Shaping a nanobody against Klebsiella PilZ

The target is the Klebsiella pilus assembly protein PilZ, or possibly one domain of it: MVQRRRDPRFRLRHEHEFFCHGRHKNGENYLFEIKDISDGGCALMTRSPNLKFLSHNAILKNAILALAEYGEITVDLVIKNVVMVTLDDNEKSDSYYQISCQFKFRHLDNKKRIEKVLLDLIMEAKRKKRV

The starting binder is a nanobody (VHH) of 123 residues: QVQLVESGGGLAQAGGSLRLSCAASGRTLSRSPRAWFRQPPGKEREFVAAGFWSGAYTYYADSVKGRFTISRDNAKNTVYLQMNSLKPEDTAVYYCAANAFGLIRNPDDYRYWGQGTQVTVSS

The two are predicted to dock like this:
């Protein structure tokens, strides 16, 4: 029996200011906002339409997750999906691309760091709700 | 609302130096890259330099590497472009830009822009 687990995704808010940046082997220097994060992956946001280098299963090696006060974590990202999302208003310019990524860790310490960041984010969110 | 204001442009001789400044006001941009682009006469706007909030990551167009240096003063919310060994082909309107959500070298990916400052390098 194979048990699949869906890692809970933490939805980031504007005050978190988490970003993903790096250099693709084609020479492009990218910077994306992180929309949500789990211990197995993240969703990124961009308004750039120039995303052909992000095909299914493409790998962004040595991507840097800049997690504000939690520092930077280097990880390989496997691109799973790129979709356009239209925001809920009547303006045609409120669209963005969402990039679904899986983490591929070169070092187990970085996996543990992401898990700790997630725990801290969840605990802080629970504290704000009670108060 | 973010406003970007360039200053420091003007006339220089070939081989000379100029220092451009870009002050940001309104909402802070402490966690986004700031960039310089330029538009030479009769040409498309082109990337010059960009730097991240930490100063740890800087990017330069090949044509300016070794001659131009981007830096920032976070206390003043200001980004600088030190331009040394100026050449006549550096003549352009220089623009400051901020808040890229995509490709750092692509002007279409920057949300906020200054009005530009003219740099003229005579031979």

The site lies mostly on the target's beta strands and the loops beside them. Of the nanobody's three binding loops, CDR1 meets the target's Glu17, Leu31 and Ala68, while CDR2 covers a patch including His21, Ile64, Ala66 and Glu72. CDR3 runs along the strand from Glu28 to Glu33, hydrogen bonding to its backbone, and reaches Thr46 and Ser48. Residues are numbered sequentially along each chain, not by an antibody scheme.

Every structure and binding outcome here is predicted by computation, and none is measured. Each step makes one or more substitutions in the current lead, the best design so far, and is compared with it.

What does Tyr59Thr/Arg105Tyr do to the starting design? The pair is predicted to diminish binding sharply. In the current lead, Tyr59 of CDR2 rests against the target's Asn29, and Arg105 of CDR3 hydrogen bonds to that same residue while sitting near the like-charged target Arg23. The variant cannot be placed reliably on the target, so there are no new contacts to read. Disturbing both of these partners of Asn29 may be too much, but neither substitution can be blamed alone. The starting design remains the current lead.

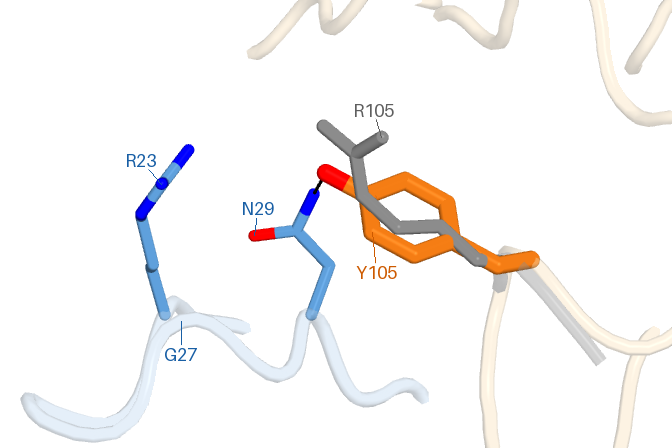
Arg105Tyr beside the target's Arg23, Gly27 and Asn29, with the old side chain gray, the new one orange and target residues blue, as in all the close-ups. Only one of the repeated predictions is pictured each time, with dashes for its possible hydrogen bonds; the description keeps to bonds found in a majority of the models.

How does Arg105Ile fare by itself? It is predicted to diminish binding. Isoleucine removes the positive charge near the target's Arg23, but it cannot make arginine's hydrogen bond to Asn29 and only grazes that residue. The binder's Asp109 also loses its hydrogen bond to the target's Ser48. The lost polar contacts seem to outweigh any relief from repulsion, and Arg105 stays.

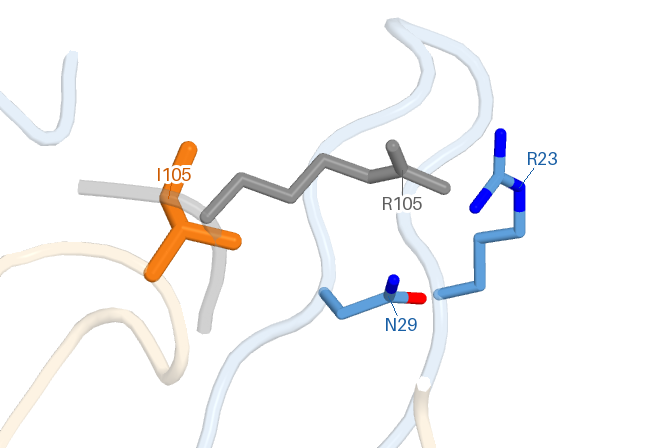
Arg105Ile with the target's Arg23 and Asn29.

What happens in CDR2 with Phe52Ile? This step is predicted to boost binding. Both side chains lie against the target's His21, so the differences appear elsewhere. The binder's Arg27 now meets the target's His14, the backbone of Ser30 hydrogen bonds to target Glu17, and Ser54 bonds to target Glu72. The binder's Arg105 is no longer close to target Arg23, though Asp109 loses some contact with target Ser48. A smaller hydrophobic side chain may let CDR1 and CDR2 settle more closely on the surface. The Ile52 design becomes the current lead.

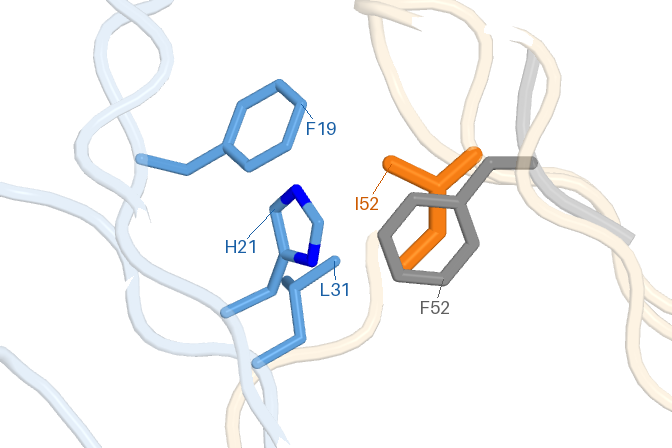
Phe52Ile among the target's Phe19, His21 and Leu31.

What comes of Arg31Tyr/Ser32Thr in CDR1? Together they are predicted to boost binding. Tyr31 keeps the arginine's backbone hydrogen bond to the target's Glu17 and its contact with Glu17 and Ala68, and extends to Glu69. Where Ser32 only brushed Glu17, Thr32 bonds to it through both backbone and side chain and also touches the target's Phe19. Threonine offers a hydroxyl and a methyl group, a plausible match for an acid beside an aromatic ring. In CDR3, Asn99 gains contact with target Phe19 and Arg111 forms a salt bridge with target Glu33. This step cannot divide the credit, and both substitutions are carried forward.

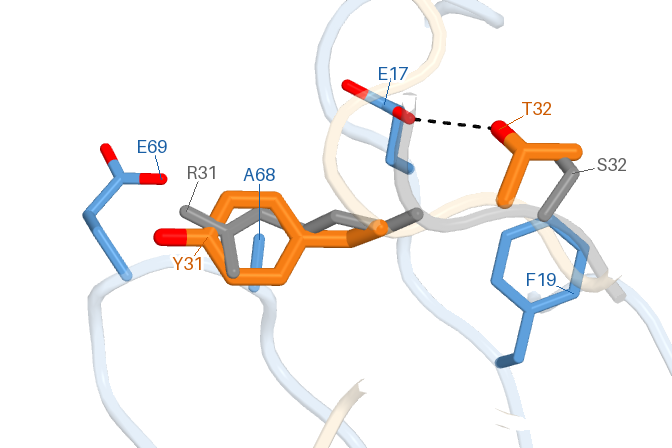
Arg31Tyr/Ser32Thr with the target's Glu17, Phe19, Ala68 and Glu69.

How does CDR3 respond to Phe101Leu? Leucine here is predicted to boost binding. It preserves the phenylalanine's contacts and backbone hydrogen bonds with the target's Thr46 and Arg47, and adds contact with Met45. Nearby, the binder's Asn99 gains a hydrogen bond to target Glu33, and the backbone of Tyr110 gains one to target Arg47. An aliphatic side chain probably fits this spot more easily than a rigid ring, helping its neighbours approach. Leu101 joins the current lead.

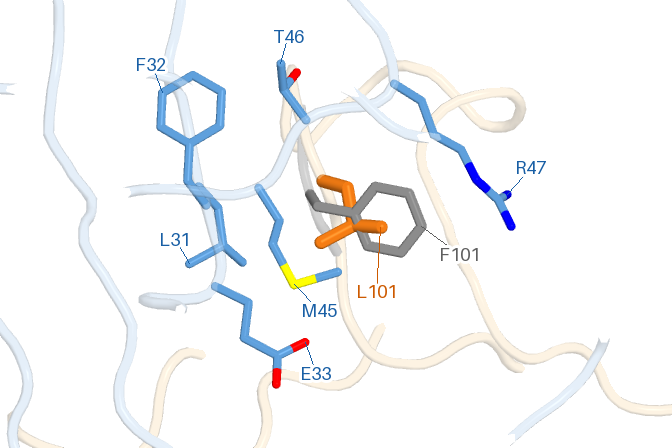
Phe101Leu with the target's Leu31, Phe32, Glu33, Met45, Thr46 and Arg47.

What is the effect of Arg27Leu in CDR1? The substitution is predicted to diminish binding. Arg27 lies against His14, in a helical part of the target, and hydrogen bonds to its backbone. Leucine is shorter, has no side-chain donor and makes no lasting contact with the target. Reach and polarity both appear useful at this edge of the site, so the current lead keeps its arginine.

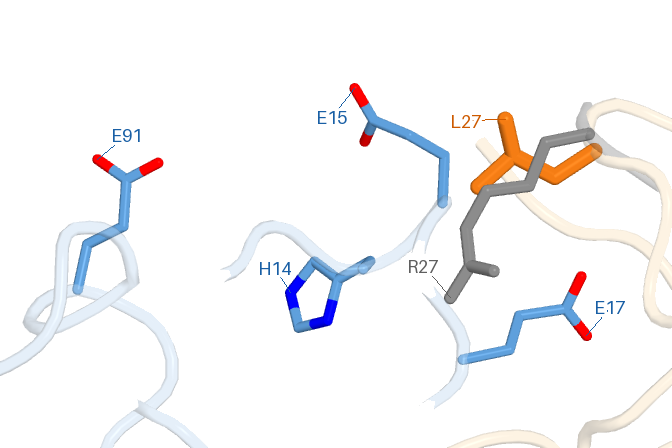
Arg27Leu near the target's His14, Glu15, Glu17 and Glu91.

Where does Arg105Asn/Asn106His take the design? It is predicted to diminish binding by a wide margin. By now the binder's Arg105 only skims the target's Asn29, and Asn106 only skims Ser48. Their replacements are just as loosely engaged, Asn105 with target Glu28 and His106 with Glu28 and Asn50. Farther away, Tyr59 gains a hydrogen bond to target His21, but Arg27 leaves target His14, Thr32 leaves Phe19, and Tyr57 loses its bond to Glu72. The local contacts do not explain so large a drop; the pair may alter the shape of CDR3 and so the seating of the other loops. Neither substitution is kept.

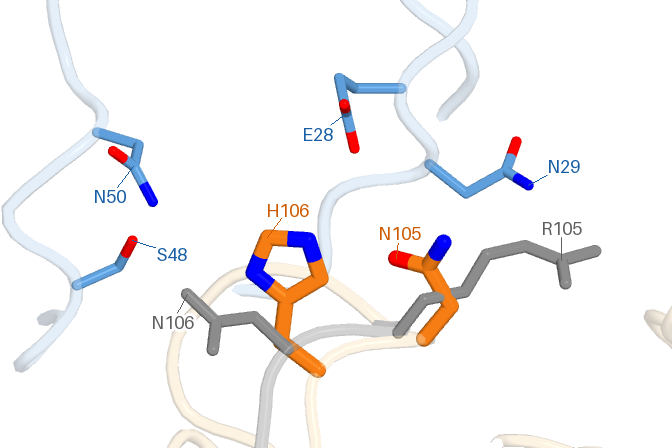
Arg105Asn/Asn106His with the target's Glu28, Asn29, Ser48 and Asn50.

What about Arg111Ile, near the end of CDR3? It is predicted to leave binding about the same. The salt bridge to the target's Glu33 disappears, and isoleucine leans on the target's Tyr96 instead. Either the new hydrophobic contact offsets the loss, or the salt bridge contributes little, as is common for charge pairs exposed to water. The current lead retains Arg111.

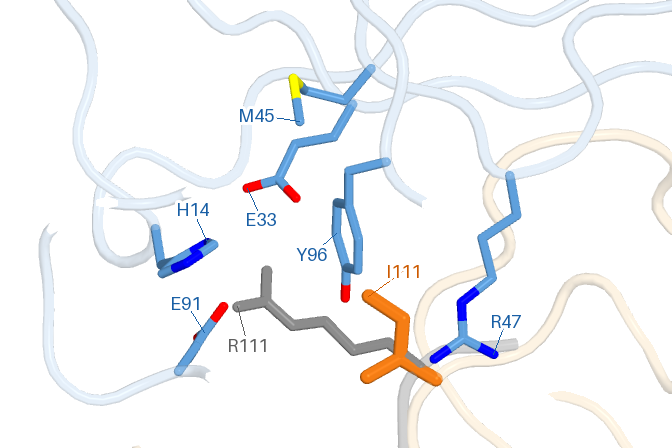
Arg111Ile with the target's His14, Glu33, Met45, Arg47, Glu91 and Tyr96.

How does Pro33Ala play out in CDR1? Alanine is predicted to diminish binding. The proline ring sits against the target's Phe19 and Leu31, whereas alanine hardly reaches Leu31, and the binder shifts on the target. Its Trp53 picks up target Ala66, and Leu101 picks up Phe19 and Phe32. However, Arg27 comes away from target His14, and the backbones of Ser30 and Tyr31 lose their bonds to Glu17. Proline likely both fills a hydrophobic patch and stiffens the loop, and it stays.

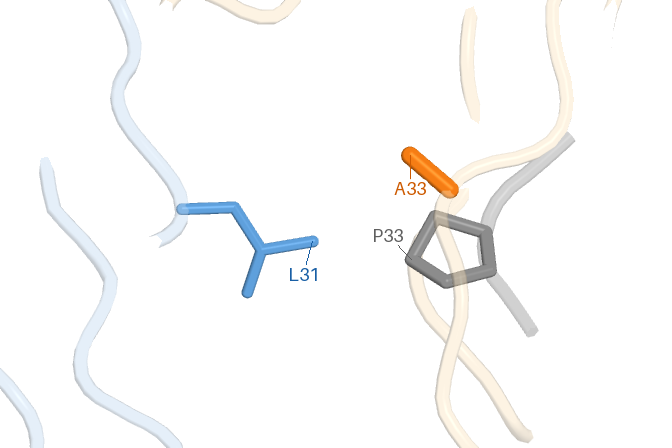
Pro33Ala beside the target's Leu31, with the old binder laid onto the new pose.

What follows from Gly55Leu/Leu103Ile? The combination is predicted to diminish binding. In CDR2, the backbone of Gly55 hydrogen bonds to the target's Glu72. Leu55 has no consistent contact, and neighbouring Ser54 loses its hold on target Ala66 and Glu72. In CDR3, Ile103 keeps the leucine's contacts with target Glu28, Tyr30 and Phe53 but misses Leu51. Glycine may allow a turn that leucine resists, and isoleucine's branching may shorten its reach, but the step does not separate these effects. The current lead is unchanged.

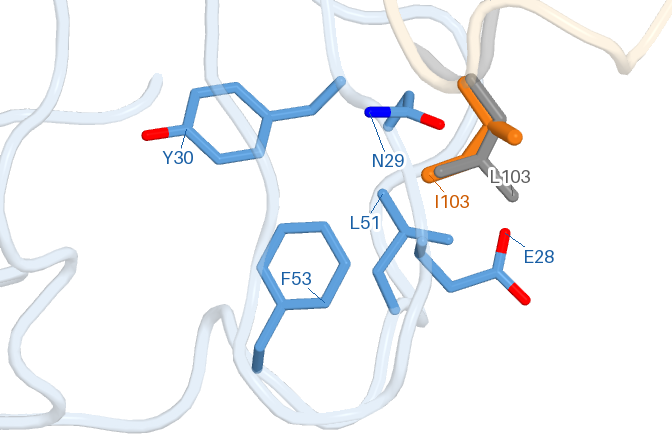
Leu103Ile with the target's Glu28, Asn29, Tyr30, Leu51 and Phe53.

What does Gly102Lys do in the middle of CDR3? It is predicted to diminish binding severely. Gly102 pairs backbone to backbone with the target's Leu31, and with lysine in its place the model finds no dependable binding arrangement. Such close pairing probably leaves little space for a side chain, particularly a long, charged one in largely hydrophobic surroundings. The glycine is retained.

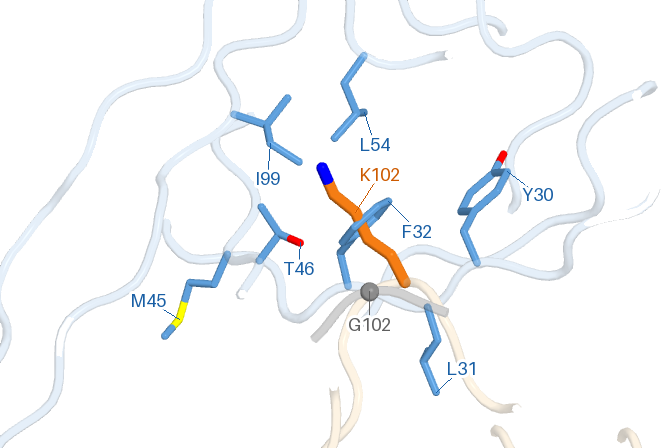
Gly102Lys laid onto the earlier design's pose, with the target's Tyr30, Leu31, Phe32, Met45, Thr46, Leu54 and Ile99.

And how does Gly102Phe compare with the current lead? It too is predicted to diminish binding greatly. The backbone bond to the target's Leu31 survives, and the ring touches target Tyr30, Phe32, Ser48 and Phe53. Next door, though, the binder's Leu101 loses its contact with target Met45 and Thr46 and its backbone bond with Arg47. The ring seems to make room at its neighbour's expense. With both a charged and an aromatic residue faring badly, bulk is the likely shared problem, and Gly102 stays.

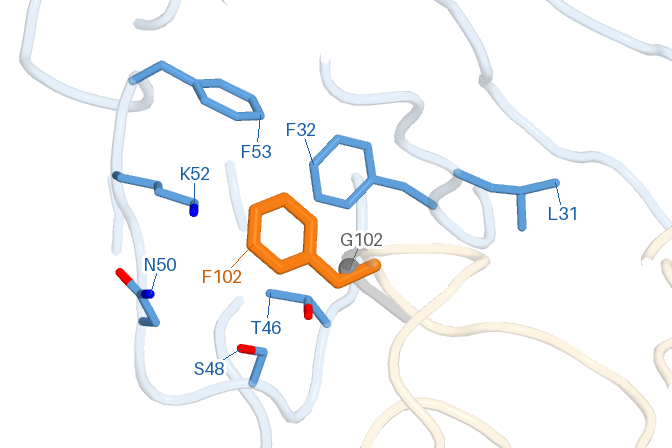
Gly102Phe with the target's Leu31, Phe32, Thr46, Ser48, Asn50, Lys52 and Phe53.

What happens when Tyr31Arg restores the original residue in CDR1? The reversal is predicted to diminish binding steeply. Arginine forms a salt bridge with the target's Glu17, but gives up tyrosine's backbone bond to it and the contacts with Ala68 and Glu69. The binder's Ser30 and Thr32 also lose their backbone bonds to Glu17, and Arg27 leaves target His14. CDR3 makes some gains, at target Asn29, Ser48 and Asn50, which evidently do not compensate. This step isolates Tyr31 as important in the current lead, perhaps because its ring positions the loop for backbone bonding. The tyrosine is kept.

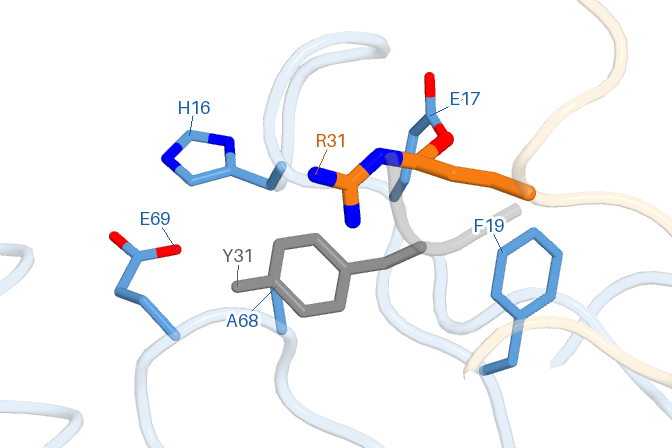
Tyr31Arg with the target's His16, Glu17, Phe19, Ala68 and Glu69.

How does Leu29His affect the same loop? It is predicted to diminish binding. Leu29 has only a faint contact with the target's Glu17, while His29 lies against it and bonds to it through the backbone. In exchange, the binder's Ser30 and Tyr31 lose their backbone bonds to Glu17, and Tyr31 no longer rests on it. Histidine appears to rearrange the loop, improving its own contact while displacing more useful ones. Leu29 remains.

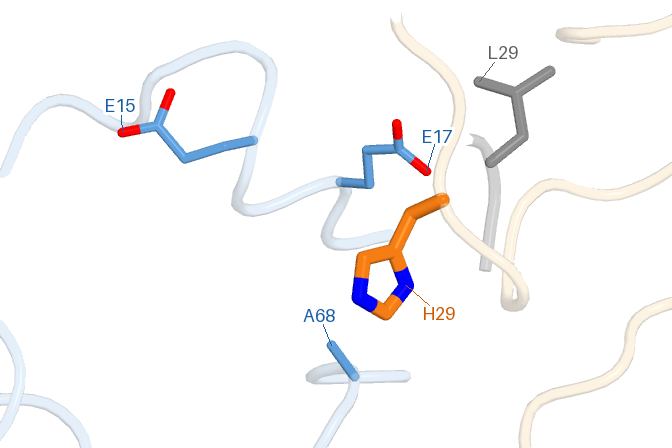
Leu29His near the target's Glu15, Glu17 and Ala68.

What does Leu101Met bring to CDR3? Binding is predicted to stay essentially level. Methionine keeps leucine's contacts with the target's Met45, Thr46 and Arg47, including the backbone bonds, and extends to Tyr96. Elsewhere, the binder's Arg27 gains contact with target Glu15, while Gly55 loses its bond to target Glu72. Either aliphatic side chain seems to suit this position, and the current lead keeps leucine.

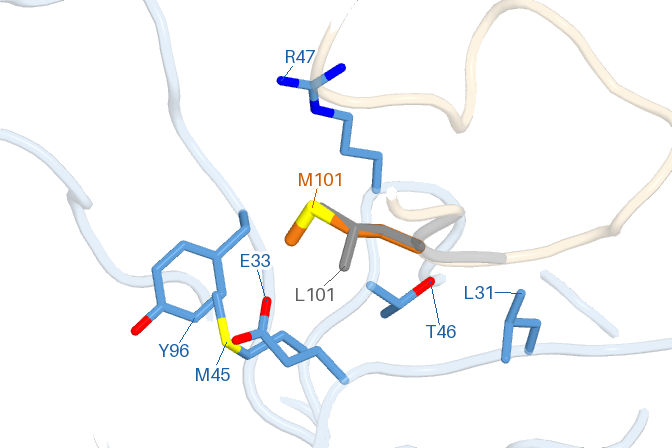
Leu101Met with the target's Leu31, Glu33, Met45, Thr46, Arg47 and Tyr96.

The best design overall carries Arg31Tyr/Ser32Thr/Phe52Ile/Phe101Leu. Its interface is modelled with confidence, and it is predicted to bind far better than the starting nanobody.

Its sequence is: QVQLVESGGGLAQAGGSLRLSCAASGRTLSYTPRAWFRQPPGKEREFVAAGIWSGAYTYYADSVKGRFTISRDNAKNTVYLQMNSLKPEDTAVYYCAANALGLIRNPDDYRYWGQGTQVTVSS

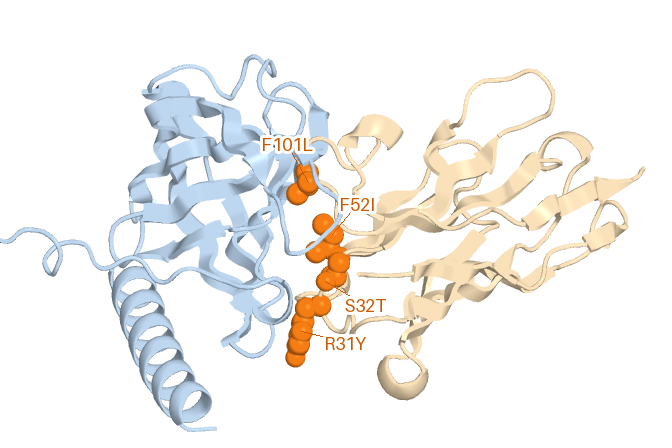
The final complex, with the target pale blue, the binder pale orange and the side chains that differ from the start as orange spheres.

For this target, the predictions favor a CDR3 that lies close along the strand bearing Asn29 and Leu31, held by the backbones of the binder's Gly102 and Ile104. Position 102 does best as glycine, and 101 as leucine or methionine against target Met45, Thr46 and Arg47. Leu103 covers target Tyr30, Leu51 and Phe53. Position 111 accepts arginine or isoleucine, whereas no variant replacing Arg105 is predicted to match its parent.

In CDR1, they favor backbone hydrogen bonds from positions 30 to 32 to the target's Glu17, with tyrosine at 31, its companion threonine at 32, and leucine left at 29. Pro33 covers target Phe19 and Leu31, and the long, polar Arg27 reaches His14. In CDR2, they favor isoleucine over phenylalanine at 52, beside target His21, with Ser54, Gly55 and Tyr57 bonding to target Glu72.

They argue against bulk at 102, trimming the proline at 33, and hydrophobic replacements for the arginines at 27 and 105. Above all, they disfavor winning a new contact or salt bridge at the cost of the backbone hydrogen bonds that seat the loops.